Target, the tail assembly chaperone E/41/14-like protein from Fastidiosibacteraceae (possibly one domain of it): MKVTLRNKVKLTSGEQTNVIHFREPTRGDLKAVANIDNDIAKEDMLISRLTGISIASLDDVVMADSAKLQQGLSEITDADYDPKPITN

Starting binder, a 126-residue nanobody: QVQLQESGGGLVQAGGSLRLSCAASGSFSVILGMGWYRQAPGKEREFVAGILGRGRTDYADSVKGRFTISRDNAKNTVYLQMNSLKPEDTAVYYCAVIFPWSLIGGISSESSYAYWGQGTQVTVSS

Backbone model:
């Protein structure tokens, strides 16, 4: 799933881009954030794992782009829980 | 971090209606969904209704066609419209929230809900 930001961010790969790709979360992603005590930090870690955006770069994201990342997170985690899409 | 405030419970005669509200407040991450559970005396807590993302809903079979869940995203508020109430609907009703990092088993899975309200009593007299 693709989200286009107003401003560029730095990925953990070193790449700078404003085109962000969300992958589907796995059980491993949820386990990775389970022991983080802060809900905002849980969200940041989950976004970083699903997109490759570095945690440090998230601190610099303007609020308009933050809203786009939050919407993307909601959409990728709100996917239909039917693992067998029929003919669609 | 998140606070859940339920309201709208009370005493109503069978066949009547009630509307429950639950507002989530506090500075926190995006709320993915909200739902209602209920617990009658001597029974296990059971799923009633949930609303996820941009409006996907699910209901317990026992309330389908009588209860409607809705959400006001601007207020982080969920509502449960309860019509055609029966004495069997008597219970404490709990509001709960899902975050993207908590959604493990879907809307009707208790483990998907990260925070729970204190509950509001609904009593349906015959």
């Amino acid at each position: 799933m693709k989200v286009t930001l107003r401003n560029k961010v730095k990925l953990t790969s070193g790449e700078q881009t404003n085109v962000i790709h969300f992958r589907e979360p796995t059980r491993g992603d949820l386990k990775a954030v389970a022991n983080i005590d802060n809900d905002i930090a849980k969200e940041d870690m989950l976004i970083s794992r699903l997109t490759g955006i570095s945690i440090a770069s998230l601190d610099d994201v303007v609020m308009a782009d933050s809203a786009k990342l939050q919407q993307g997170l909601s959409e990728i985690t709100d996917a239909d829980y039917d693992p067998k899409p029929i003919t669609n | 971090q998140v606070q859940l405030q339920e309201s709208g419970g009370g005493l109503v005669q069978a066949g009547g209606s009630l509307r429950l509200s639950c507002a989530a407040s506090g500075s926190f991450s995006v709320i993915l969904g909200m739902g209602w559970y209920r617990q009658a005396p001597g029974k296990e807590r059971e799923f009633v209704a949930g609303i996820l993302g941009r409006g996907r809903t699910d209901y317990a079979d026992s309330v389908k066609g009588r209860f409607t869940i809705s959400r006001d995203n601007a207020k982080n508020t969920v509502y449960l419209q309860m019509n055609s109430l029966k004495p069997e609907d008597t219970a404490v009703y709990y509001c709960a929230v899902i975050f993207p990092w908590s959604l493990i088993g879907g809307i009707s899975s208790e483990s998907s809900y990260a925070y729970w309200g204190q509950g509001t009593q609904v009593t349906v007299s015959s």

The site is mostly helical. It combines acidic target residues (D39, E43, D78) with an uncharged patch (Q70, L73, S74, T77), and all three of the binder's CDR loops reach it. Numbering is sequential along each chain and follows no antibody scheme.

Nothing here is measured in a lab: structures and outcomes alike are computed. Each variant edits the current lead, the best binder so far, beginning with the starting design.

Would L32->K in CDR1 be a step backward for this binder?

Prediction: Yes, binding worsens greatly. Leucine rests against target S74, T77 and D78, while the lysine variant has no reliable bound structure. Partly burying a charge probably costs more than the nearby acid repays.

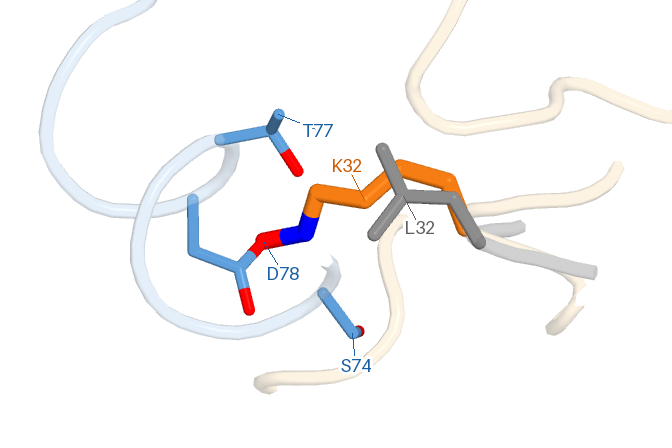
L32->K beside target S74, T77 and D78, with the old side chain gray, the new one orange and target residues blue. Each close-up shows one of several predicted models, with close polar atoms joined by dashes; the description keeps to bonds found in a majority of the models.

What do L52->I in CDR2 and F99->L and I104->F in CDR3 do to affinity?

Prediction: They reduce it sharply. Beforehand, L52 lies against target D78, F99 has no stable partner, and I104 grazes target R27, L30 and Y81. The variant cannot be placed with confidence, and no single edit can be blamed.

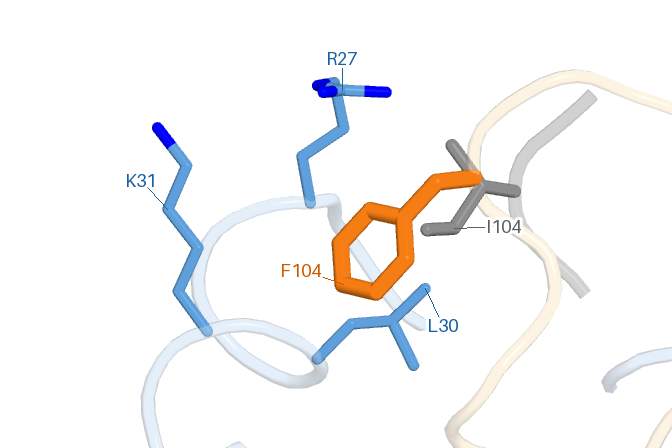
I104->F with target R27, L30 and K31.

What is the binding consequence of F28->N, G53->L and F99->Y, one in each CDR?

Prediction: Essentially unaltered binding, so the current lead stays. N28 sits more snugly on target I40 than phenylalanine does. L53 gives up glycine's backbone hydrogen bond to target D78 and only brushes the surface, while position 99 still lacks a steady contact. The gain and loss may cancel.

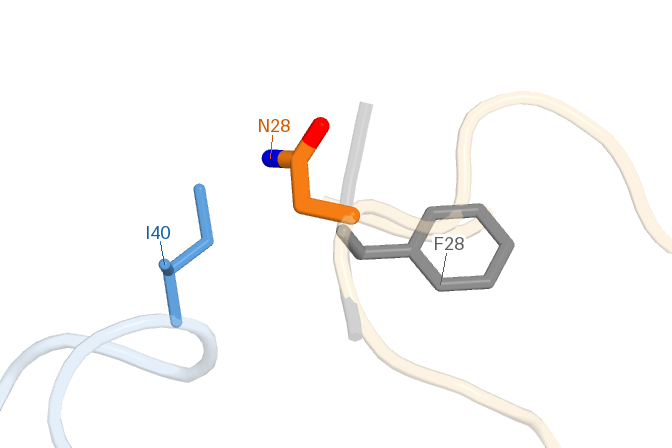
F28->N with target I40.

What do V30->L in CDR1, G53->M in CDR2 and L103->F in CDR3 do to binding?

Prediction: They strengthen it, and all three enter the current lead. Binder L30 keeps the backbone hydrogen bond to target E43 and extends its packing from target Q70 to S74 as well. F103 settles on target D78 and A79, whereas leucine only skims target L30 and T77. M53 merely grazes target S74.

Target D78 loses its backbone hydrogen bonds from binder positions 53 and 54 and its contact with binder L32, but gains a salt bridge to binder R56. Binder I104 now lies against target R27 and L30. Broader nonpolar contact may outweigh the lost bonds, though no edit is isolated.

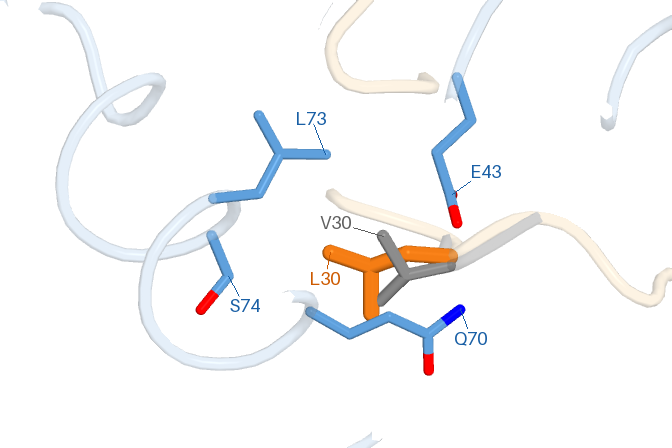
V30->L with target E43, Q70, L73 and S74.

Before L52->A, I104->P and Y115->H go on an order sheet, do they hurt binding?

Prediction: Yes, binding suffers badly. In CDR3, P104 trades packing against target R27 and L30 for faint contact with target Y81 and P83, and H115 loses tyrosine's hydrogen bond and packing with target D39. Position 52 touches only lightly before and after. The CDR3 losses are plausible causes, despite binder F103 gaining target L30.

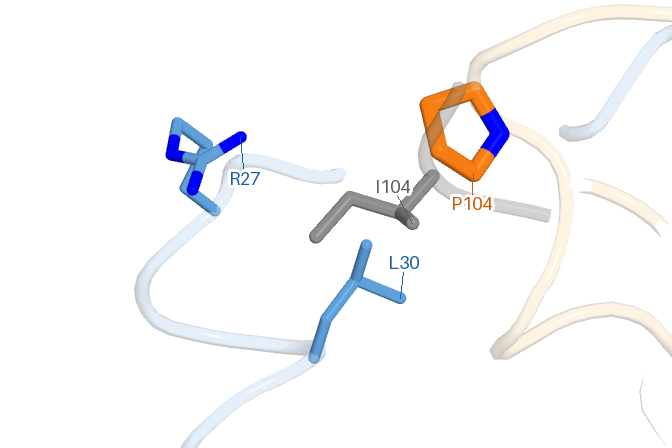
I104->P with target R27 and L30.

Does S29->G in CDR1 give better affinity than the current lead has?

Prediction: Yes, better affinity, and the edit is carried forward. Serine contacts target D39 and hydrogen-bonds to target E43, whereas glycine just brushes target I40, E43 and Q70. These contacts do not explain the gain. Glycine may let the loop seat more comfortably, and neighbouring binder L30 now reaches target L73 too.

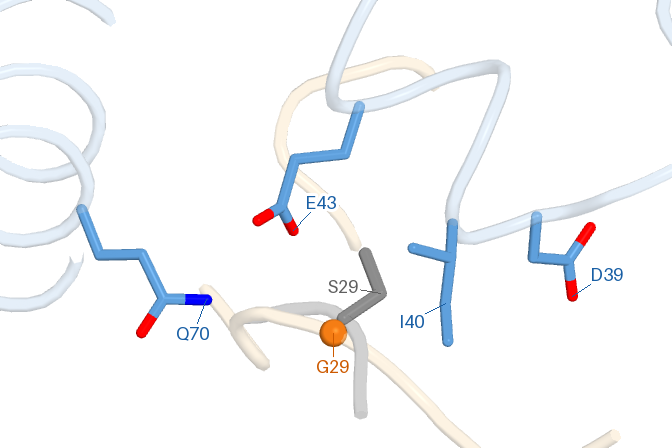
S29->G with target D39, I40, E43 and Q70.

Would L30->I, L32->V and F103->L set the binder back?

Prediction: Yes, binding worsens. I30 retains target E43 and Q70 but loses L73 and S74, and V32 keeps target S74 but loses T77. L103 does pack against target T77, which F103 only skims in the current lead. The two beta-branched CDR1 side chains may lack leucine's reach across the helix.

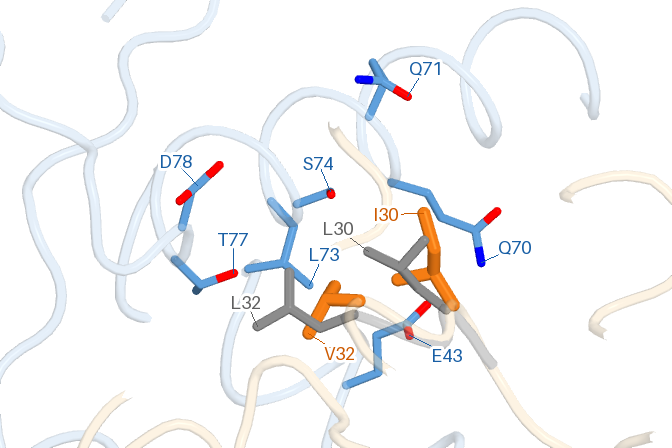
L30->I and L32->V with target E43, Q70, L73, S74 and T77.

A basic question: what does L32->N do to affinity?

Prediction: It reduces it greatly. Leucine packs against target S74 and T77; asparagine hydrogen-bonds to both but packs only against S74. Binder L30 also loses target L73, binder L52 loses target D78, and binder R56 shifts its salt bridge from target D78 to D80. Nonpolar fit seems worth more here than added hydrogen bonds.

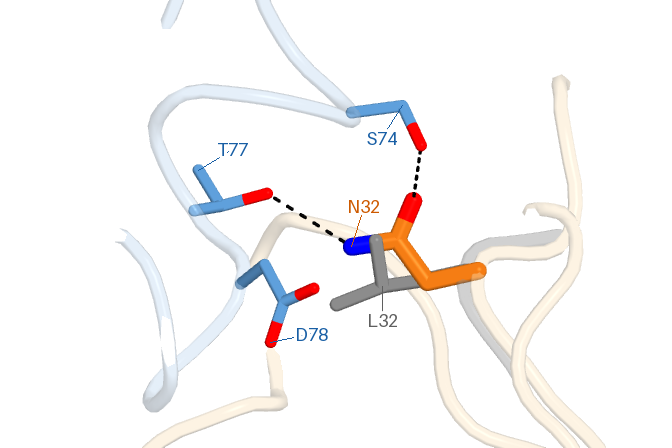
L32->N with target S74, T77 and D78.

How would you summarise the effect of P100->K in CDR3?

Prediction: Severely reduced binding. Proline sits against target L73 and T77, and with lysine no dependable complex emerges. A long, charged chain probably suits this patch poorly, and the loop may also miss proline's rigidity.

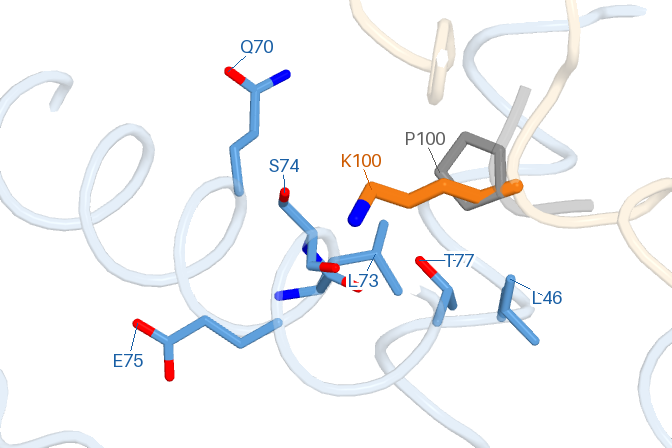
P100->K laid onto the earlier design's pose, with target L46, Q70, L73, S74 and T77.

What happens to binding with R54->S in CDR2 and P100->D and F103->I in CDR3?

Prediction: It weakens drastically, leaving the binder's position uncertain. In the current lead, R54 lies along target E75 and D78, P100 covers target L73 and T77, and F103 makes only glancing contact. A charge at position 100 is again suspect, but the other edits may contribute.

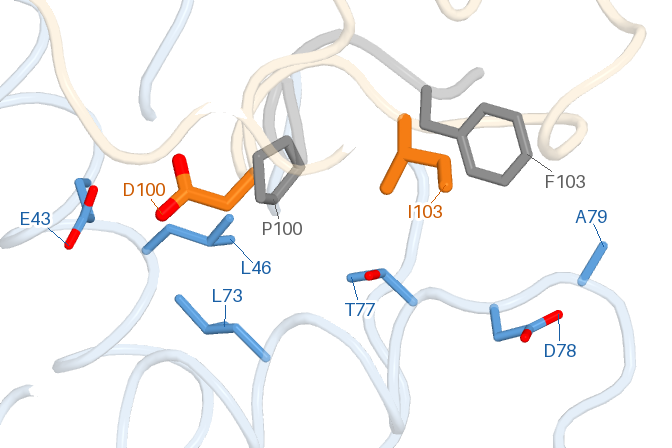
P100->D and F103->I with target L46, L73, T77, D78 and A79.

Suppose L30->F, L32->Y and F103->T are up for ordering: do they harm binding?

Prediction: Yes, heavily, and no convincing bound arrangement is found. The two binder leucines together cover target Q70, L73, S74 and T77, while F103 is marginal. Aromatic rings may be too bulky for that close fit, although neither is tested alone.

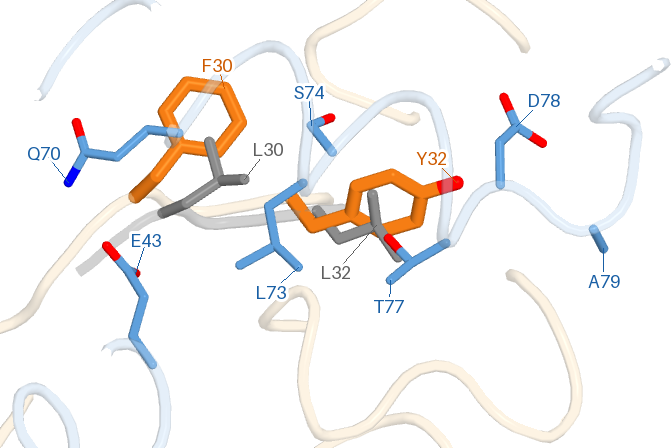
L30->F and L32->Y with target Q70, L73, S74, T77 and D78.

Do L30->F, R54->W and I104->V improve on the current lead's affinity?

Prediction: No, affinity is far poorer. Three contact points change at once: binder L30 on target Q70, L73 and S74, R54 on target E75 and D78, and I104 on target R27 and L30. Without a trustworthy structure, the cause stays open, though L30->F is shared with the previous variant.

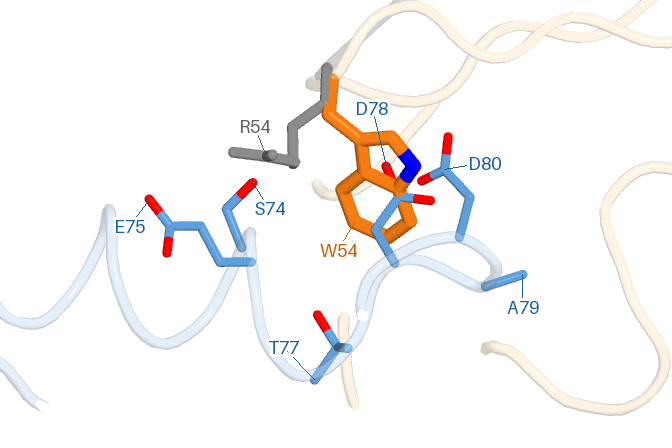
R54->W laid onto the earlier design's pose, with target S74, E75, D78 and D80.

Would G29->Y be a step backward?

Prediction: Yes, a large one. Tyrosine presses on target I40 and E43, which glycine hardly meets, but binder L30 loses target Q70 and binder I104 loses target R27. The ring may gain local contact by nudging the rest of the binder out of place.

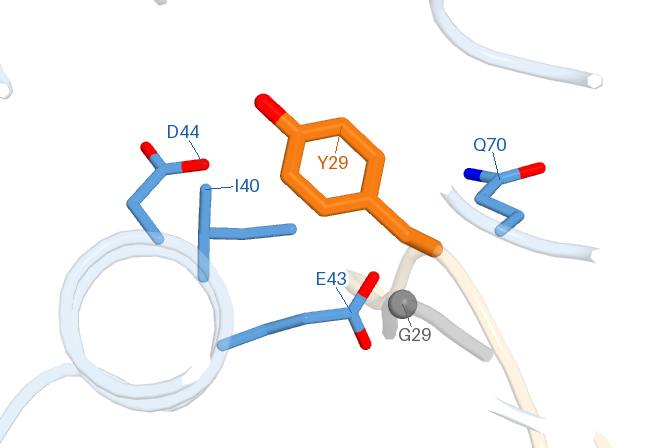
G29->Y with target I40, E43, D44 and Q70.

Put simply, what do F28->V, L30->M and P100->Q do to affinity?

Prediction: They lower it steeply, and the new contacts cannot be read reliably. F28 only grazes target I40, whereas binder L30 and P100 both lean on target L73. Disturbing that pair seems the likelier cause, but the edits cannot be separated.

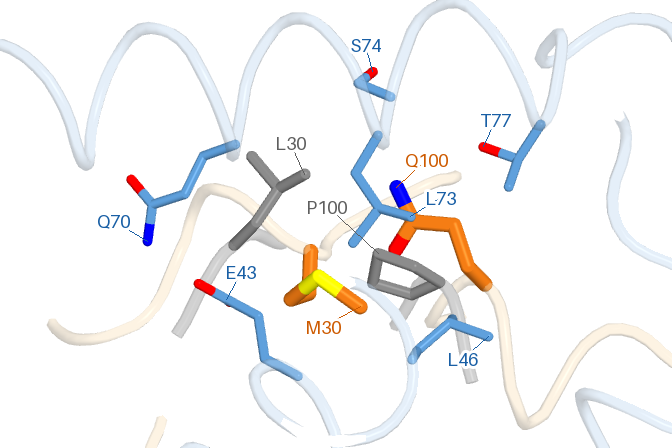
L30->M and P100->Q with target E43, Q70, L73, S74 and T77.

In brief, what is the binding consequence of G29->M?

Prediction: Greatly reduced binding. Methionine replaces glycine's light touch with packing against target D39 and I40. Binder F28 gains packing with target I40 and a backbone hydrogen bond to target Q70, while binder I104 loses target R27. Even a flexible side chain here appears to change how the binder sits.

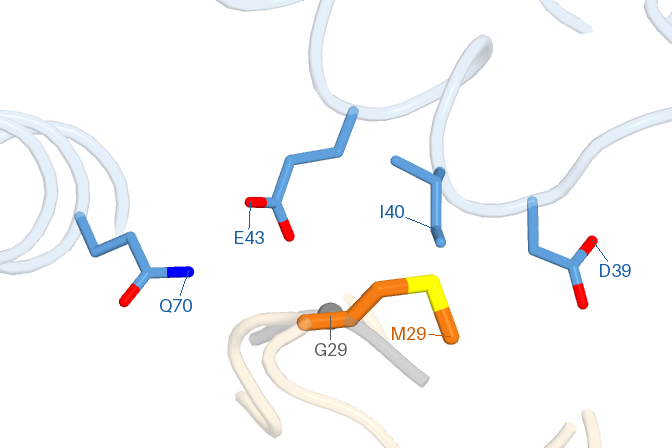
G29->M with target D39, I40, E43 and Q70.

Do G29->I, L52->F and R56->K give better affinity than the current lead has?

Prediction: No, much poorer affinity. Like methionine, I29 meets target D39 and I40, with the same gains for binder F28. F52 loosens leucine's contact with target D78, K56 moves the salt bridge from target D78 to D80, and binder I104 loses target R27 and L30. Bulk at position 29 could be enough, though the CDR2 edits may add to the loss.

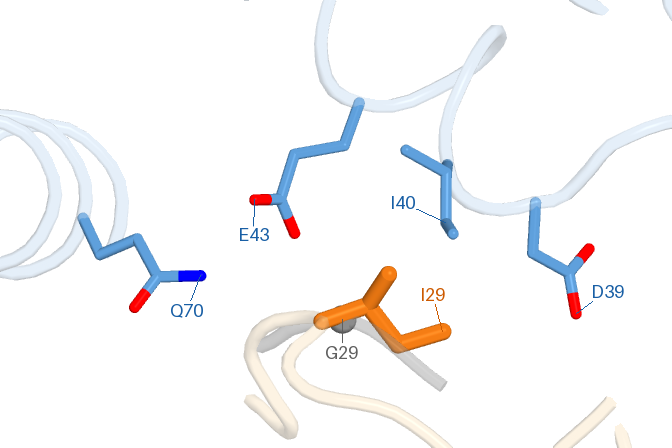
G29->I with target D39, I40, E43 and Q70.

The best design overall carries S29->G, V30->L, G53->M and L103->F. Its interface is modelled with confidence, and it is predicted to bind far better than the start.

Final sequence: QVQLQESGGGLVQAGGSLRLSCAASGSFGLILGMGWYRQAPGKEREFVAGILMRGRTDYADSVKGRFTISRDNAKNTVYLQMNSLKPEDTAVYYCAVIFPWSFIGGISSESSYAYWGQGTQVTVSS

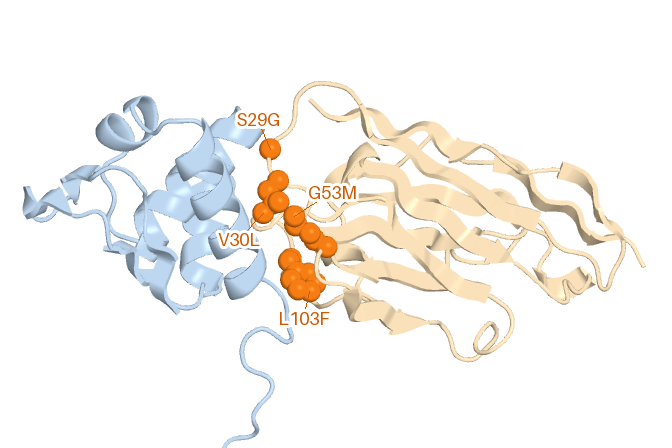
The whole final complex, with the target pale blue, the binder pale orange and side chains that differ from the start as orange spheres.

The predictions favor close nonpolar packing along the target helix from Q70 to T77, supplied by binder L30, L32 and P100, with glycine at position 29 and a backbone hydrogen bond from position 30 to target E43. Around this core, binder L52, R54 and R56 meet acidic target D78, W101 lies against target D39, K42 and E43, Y115 hydrogen-bonds to target D39, and I104 covers target R27 and L30. None of these outer residues is edited alone, so their individual worth is less certain, as is that of binder M53 and F103.

The predictions disfavor large side chains at binder position 29, polar or charged ones at 32, and replacement of P100. More tentatively, they prefer leucine to aromatic or beta-branched residues at 30 and 32. Extra local contacts tend not to pay when they loosen packing elsewhere.